Side-chain changes in a minibinder against poly [ADP-ribose] polymerase

The surface this binder covered on poly [ADP-ribose] polymerase consisted of the target's C-terminal strand, parts of neighboring strands, and an adjoining loop and helix. Every structure and binding outcome here was computed, and none came from an assay.

Target sequence: MEARLGRTNIEETLFHGTDEQTCDKINKFGFNRSFCGKNATAYGNGTYFAVNANYSARPQYAKPNAYGVRHMYLTKVLVGDYIRGNHGMITPPNKPSHPDQQYDCVVDNVNQPGIYVIFHDAQAYPEYLIKFQ

Starting binder, 74 residues: MTTLELALQVLADFYVEKHGFSKASAIEYYEEMLEKGKIEYEVNENGSFTIYPKDLDGDPDLPDFKLVIEKVPR

This is the structural model for those sequences.
């Protein structure tokens, strides 16, 4: 990704809310869209990351456990070039001016992204786990 | 970024949601509260960090909850 883009600052620090059971998998295996993307599909069938903690903290994403504790990751995400996502996407589209190149992820709003959706597991690196209630 | 700075950003996001303020203004608010000694926090034995962002000024719109921040193990 970096070599193709010709720059070094293609990372964002983003939040991912999840349930307690998924935390065990992320800690062992990293992010994987087979178990991390089940509750959000509006911009495609990838793994969803938010710029703002309050979005990821919502109970539909950060589901409370039996004690009312919610879980959220702070994640480094290789975002690269992006375009707006659509419902049903399973991979980023090709670039119109370079049809042999795909976008690296999709977003909710290209001008001011609040949500990033990645489709490759190696794009996301969990750094911190935040527990709150 | 330090764990305390991370915690302030999380608190600021909740403050923005409740009050409609900009994130920059919310960060300034929590930085001022920290300087005034109005934010309680501790570093736990395992290296995790706990913050108690209680409503110290009597503002009913501020969250009264506990944050624990842990580094993800390798």
């Amino acid at each position: 990704m970096e070599a193709r883009l010709g720059r070094t600052n293609i990372e964002e620090t983003l939040f991912h809310g999840t349930d307690e059971q998924t935390c065990d998998k992320i800690n062992k295996f990293g992010f994987n869209r087979s178990f991390c993307g089940k509750n959000a599909t509006a911009y495609g069938n990838g793994t969803y990351f938010a710029v703002n903690a309050n979005y990821s903290a919502r109970p539909q994403y950060a589901k409370p456990n039996a004690y009312g504790v919610r879980h959220m990751y702070l994640t480094k995400v290789l975002v690269g070039d992006y375009i707006r996502g659509n419902h049903g996407m399973i991979t980023p589209p090709n670039k119109p001016s370079h049809p042999d190149q795909q976008y690296d992820c999709v977003v909710d709003n290209v001008n001011q992204p609040g949500i990033y959706v990645i489709f490759h597991d190696a794009q996301a690196y969990p750094e911190y786990l935040i527990k709150f209630q | 970024m330090t764990t305390l700075e991370l915690a302030l950003q999380v608190l600021a996001d909740f403050y923005v949601e409740k009050h409609g303020f900009s994130k920059a203004s919310a960060i300034e608010y929590y930085e001022e509260m920290l300087e005034k000694g109005k934010i309680e926090y501790e570093v736990n034995e395992n290296g995790s960090f706990t913050i108690y962002p209680k409503d110290l000024d009597g503002d009913p719109d501020l969250p009264d909850f506990k944050l624990v921040i842990e580094k993800v193990p390798r």

At the start, the binder's first helix lay against target A53, N54, A57, L74 and Y128, while its third strand paired with the target backbone at L129 and K131. Each round changed only the binder and was compared with the parent, meaning the best design up to that point.

Round 1 changed D to E at position 13, F to I at 65 and V to F at 68, and predicted binding improved. E13 still touched target A53 but lacked the aspartate's hydrogen bonds, and I65 only grazed target F132. F68 added packing against target K131, and binder F49 reached target Y128. The new packing may have outweighed the losses, though no change was isolated. All three were carried forward.

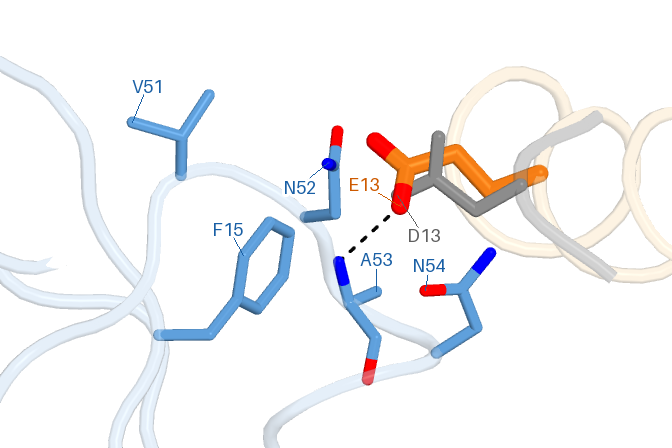
D (gray) to E (orange) at position 13, with target N52, A53 and N54 in blue. Throughout, dashed lines are the polar contacts of just the one model drawn; some don't hold up in repeat predictions, and the text doesn't count them.

Round 2, with L to I at position 6, H to N at 19 and I to V at 69, far outperformed the parent in silico. I6 kept target L74 and Y128 and added I130, while the smaller V69 still met target Y128 and I130. Position 19 made no lasting contact either way. Binder M1, T3 and V10 gained contacts, suggesting that the helix sat better on this hydrophobic patch. This became the parent.

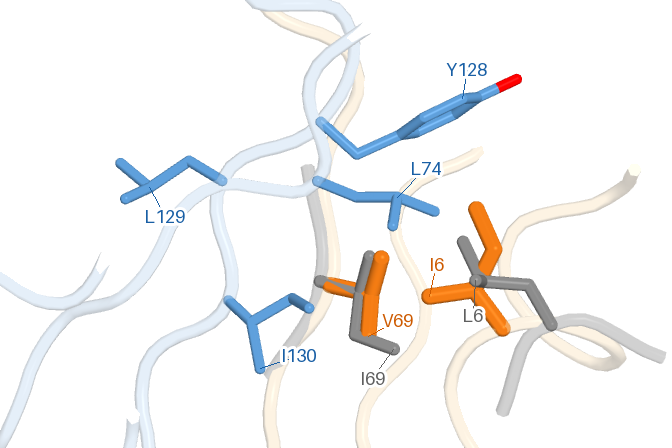
L to I at position 6 and I to V at 69, with target L74, Y128 and I130.

Round 3 returned E to D at position 13, which was expected to help. In the parent's model, glutamate had hydrogen-bonded to the backbone of target A53 and N54. Aspartate kept only the A53 bond, with the same packing on target N52 and A53, so the contacts did not explain the gain. D13 was kept.

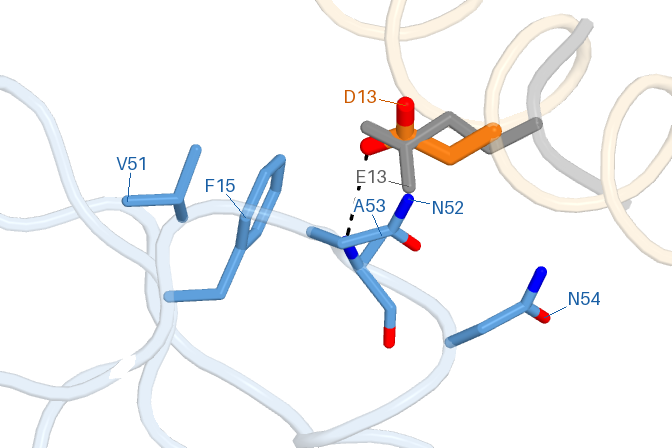
E to D at position 13, beside target N52, A53 and N54.

In round 4, D to L at position 13 sharply reduced predicted binding. Leucine touched target F15 and A53, but its side chain could not hydrogen-bond to the A53 backbone, and binder I6 and V10 lost some of their packing. This spot probably suited a hydrogen-bond acceptor. The parent stayed.

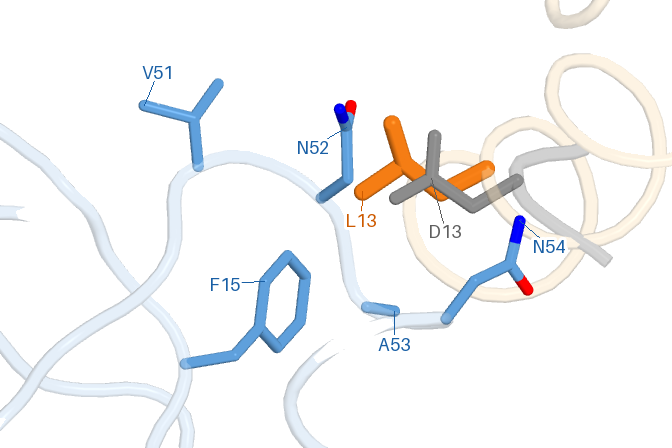
D to L at position 13, near target F15, A53 and N54.

Round 5 combined E to K at position 17, L to G at 67 and K to A at 71, and badly underperformed in silico. E17 had hydrogen-bonded to target N54, and K71 had rested on target Y128. The variant could not be placed reliably, leaving its contacts unknown. Glycine may also have loosened the binder's pairing strand.

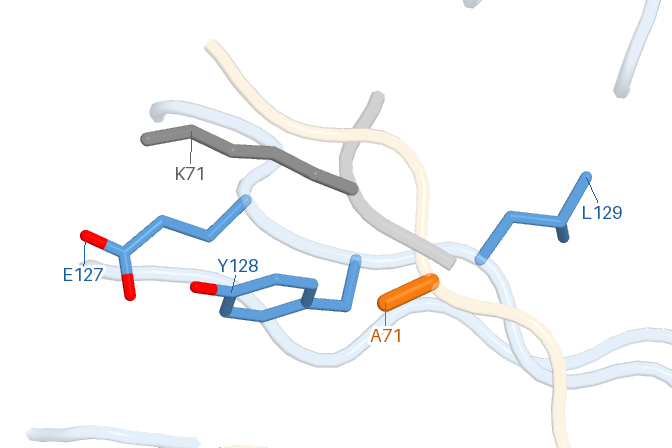
K to A at position 71, with target E127, Y128 and L129.

Round 6 changed I to D at position 27 and was expected to hurt greatly. Neither residue, in the binder's second helix, made steady contact with the target. Replacing a hydrophobic side chain with a charge may have destabilized the binder's own fold.

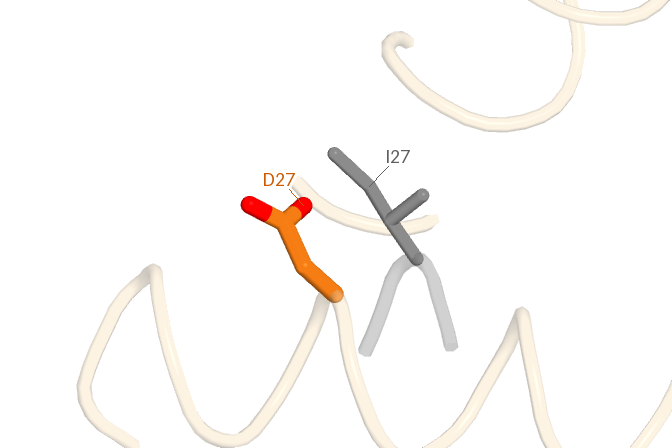
I to D at position 27, with no target residue close enough to draw.

Round 7 brought V to L at position 10, D to E at 13 and F to M at 14, and predicted binding fell. L10 kept target F15 but traded A53 and M72 for I130, and E13 lost target N52. F14 had covered target A53, N54, A57 and F132, whereas methionine merely brushed N54. Thinner packing along the helix was a plausible cause.

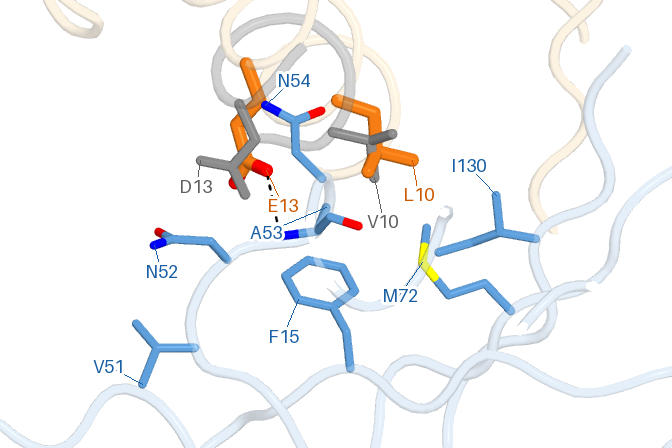
V to L at position 10 and D to E at 13, with target F15, A53, M72 and I130.

Round 8 changed I to K at position 6, E to M at 17 and F to L at 68, greatly reducing predicted binding. K6 gave up hydrophobic packing on target L74, Y128 and I130. It formed a salt bridge with target E127 but also approached the like charge of target K76, probably a poor exchange. M17 lost target N54, while L68 preserved the contacts of F68.

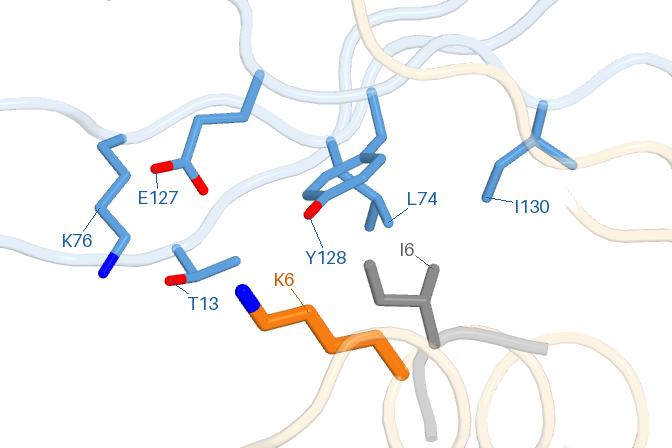
I to K at position 6, among target L74, K76, E127 and Y128.

In round 9, E to K at position 17, F to V at 68 and E to Y at 70 left predicted binding essentially unchanged. K17 lost target N54 and V68 lost its packing on target K131, but Y70 lay across target L129 and K131. The strand's backbone bonds survived. Gains and losses may have canceled, and the parent was retained.

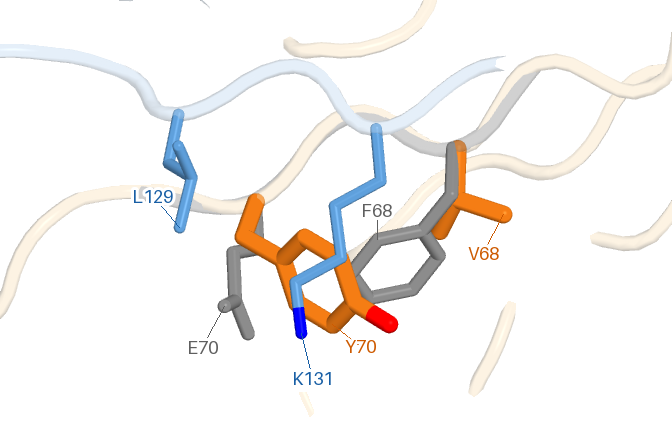
F to V at position 68 and E to Y at 70, with target L129 and K131.

Round 10, with I to K at position 6, D to E at 13 and F to M at 14, underperformed by a wide margin in silico. K6 held only target Y128, E13 just grazed target F15, and M14 lay against target A53 and M72. Binder M1 and T3 lost their hold on target Y128, consistent with a displaced helix.

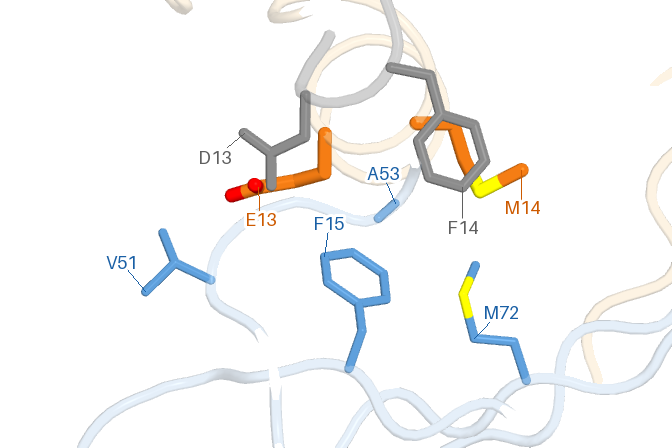
D to E at position 13 and F to M at 14, with the old binder overlaid on the new pose near target F15, A53 and M72.

Round 11 changed I to E at position 65, V to W at 69 and E to N at 70, and predicted binding dropped steeply. No trustworthy bound arrangement emerged. V69 had fitted against target Y128 and I130, where tryptophan may have been too bulky, although the other changes could have contributed.

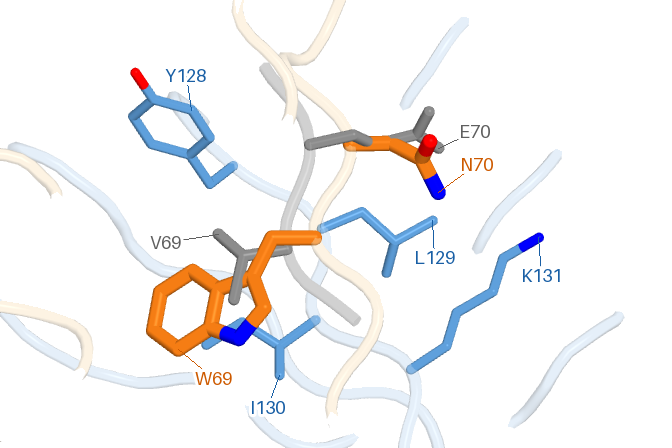
V to W at position 69 and E to N at 70, along target Y128 through K131.

Round 12 tested F to H at position 14 alone, and it was expected to hurt. Histidine made only glancing contact with target N54 and lost A53, A57 and F132. A smaller, more polar ring seemed a poor match for that mostly nonpolar surface.

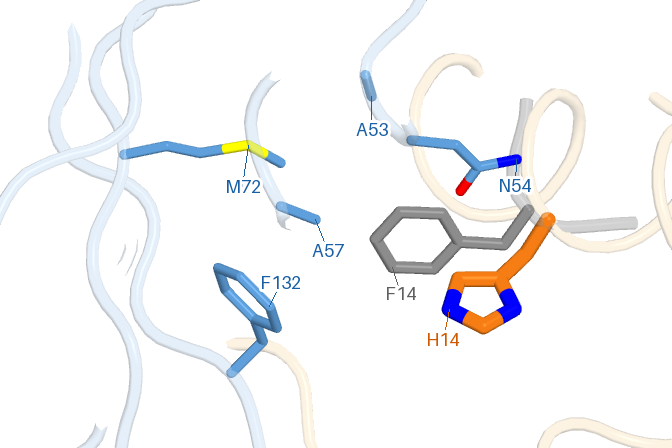
F to H at position 14, facing target A53, N54, A57 and F132.

In round 13, I to R at position 6, F to S at 14 and K to I at 66 severely reduced predicted binding. The binder's placement was too uncertain to read contacts. Two hydrophobic side chains on its helix had become charged or polar, which likely removed much of its grip.

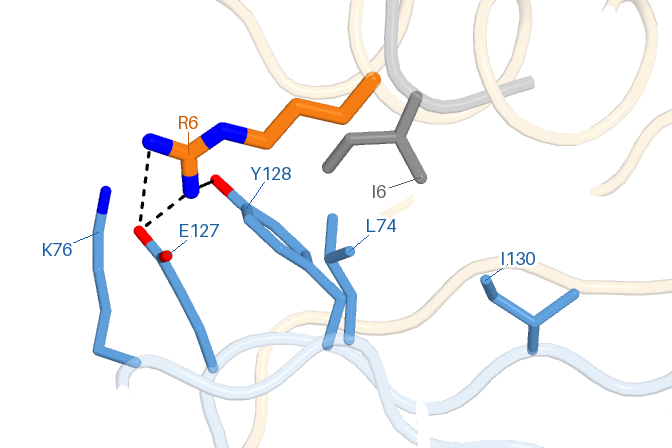
I to R at position 6, near target L74, K76, Y128 and I130.

Round 14 combined T to V at position 3, F to S at 14 and K to R at 66, and heavily underperformed in silico. V3 still met target Y128, but serine scarcely reached target N54, probably leaving the surface beneath F14 uncovered. R66 also lost the backbone hydrogen bond to target Q133.

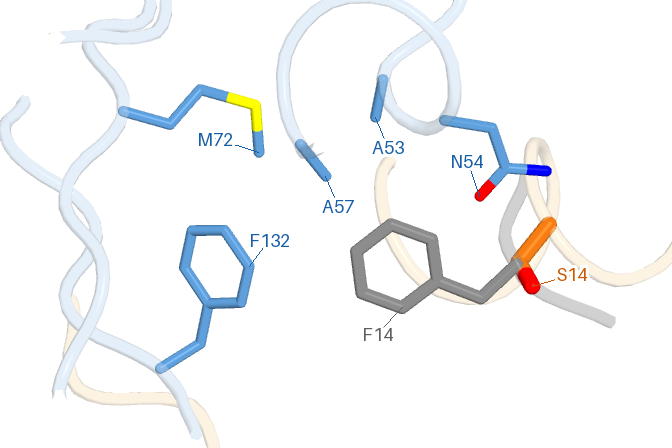
F to S at position 14, with target A53, N54, A57 and F132.

Round 15 changed F to I at position 14, K to A at 66 and F to Q at 68, and roughly matched the parent in silico. A66 and Q68 kept their backbone bonds to target Q133 and K131, which need no particular side chain. I14 lost the same packing as histidine had, so contacts did not explain the tolerance, though staying hydrophobic may have helped. The parent stayed.

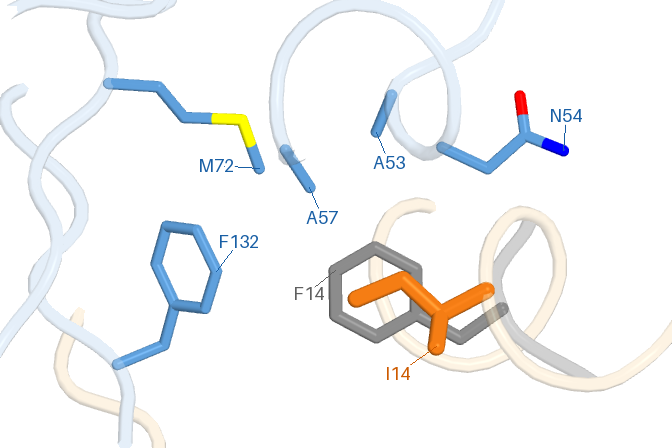
F to I at position 14, beside target A53, N54, A57 and F132.

Round 16, with V to L at position 10, F to L at 14 and K to S at 66, reduced predicted binding. L14 met target A53, M72 and F132, and S66 kept its backbone bond. L10 again shifted toward target I130, while binder M1, T3 and I6 lost contacts. Extra bulk at position 10 may have nudged the helix outward.

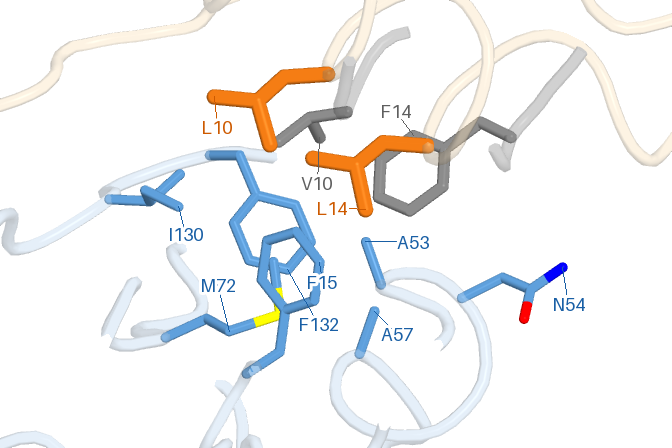
V to L at position 10 and F to L at 14, with target F15, M72, I130 and F132.

In round 17, M to W at position 1, F to R at 14 and I to L at 65 were expected to hurt considerably. W1 gained packing on target T13 and L74, but R14 only skimmed target N54, and L65 loosened from target Q133. Placing a charge at the nonpolar site of F14 was a likely contributor.

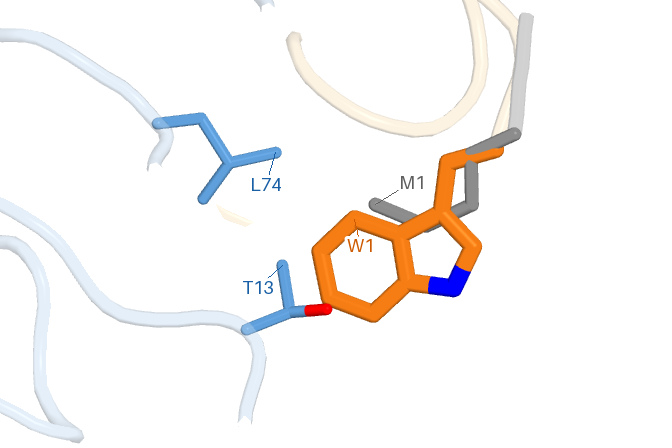
M to W at position 1, with target T13 and L74.

Round 18 changed F to W at position 14, E to R at 17 and F to V at 68, and predicted binding was much reduced. W14 kept target A57 and F132 but lost A53 and N54. R17 touched target N54 without a hydrogen bond, and V68 lost packing on target K131. Similar changes at 17 and 68 had been tolerated in round 9, hinting that tryptophan was too large, although Y70 may have compensated there.

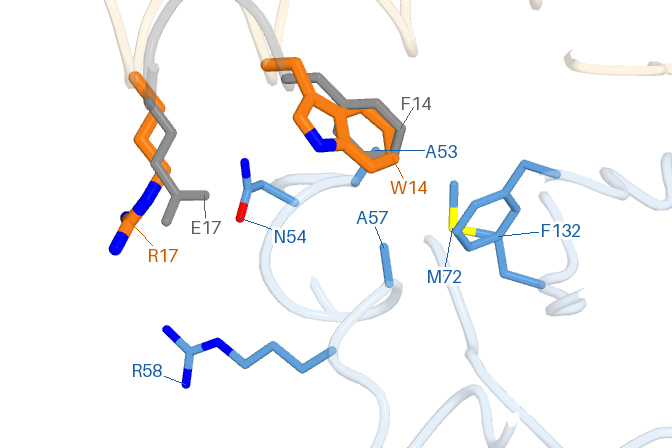
F to W at position 14 and E to R at 17, near target N54, A57, R58 and F132.

The best design overall came from round 3 and far outperformed the start in silico, with a confidently predicted interface. It carried L to I at position 6, H to N at 19, F to I at 65, V to F at 68 and I to V at 69.

Final binder: MTTLEIALQVLADFYVEKNGFSKASAIEYYEEMLEKGKIEYEVNENGSFTIYPKDLDGDPDLPDIKLFVEKVPR

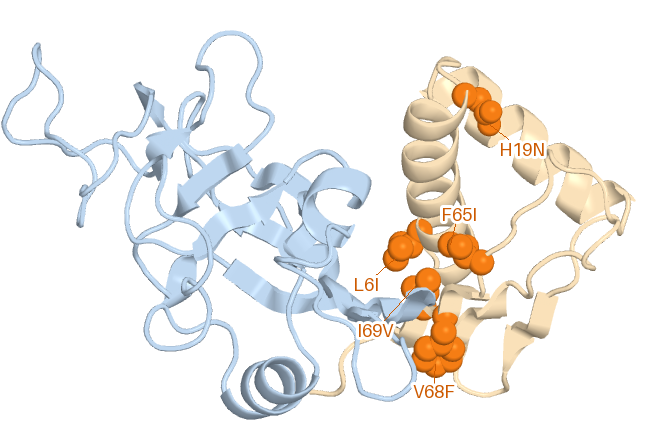
The final complex, with the target pale blue, the binder pale orange and side chains differing from the start as orange spheres.

The predictions favored a binder that paired its strand backbone with target E127, L129, K131 and Q133 and laid a closely fitting helix alongside. That meant compact hydrophobic side chains: binder I6 and V69 against target Y128 and I130, binder V10 against target F15, A53 and M72, and binder V72 by target Y73 and P126. They favored aspartate at binder position 13, bonded to the target backbone, and phenylalanine at 14, with isoleucine tolerated in one combination. Binder positions 17, 66, 68 and 70 accepted some variety while strand pairing held. The predictions disfavored leucine at 13, histidine at 14 and aspartate at 27. On the weaker evidence of combined changes, they also argued against positive charge at 6, extra bulk at 10 or 69, tiny, charged or oversized residues at 14, and glycine in the pairing strand.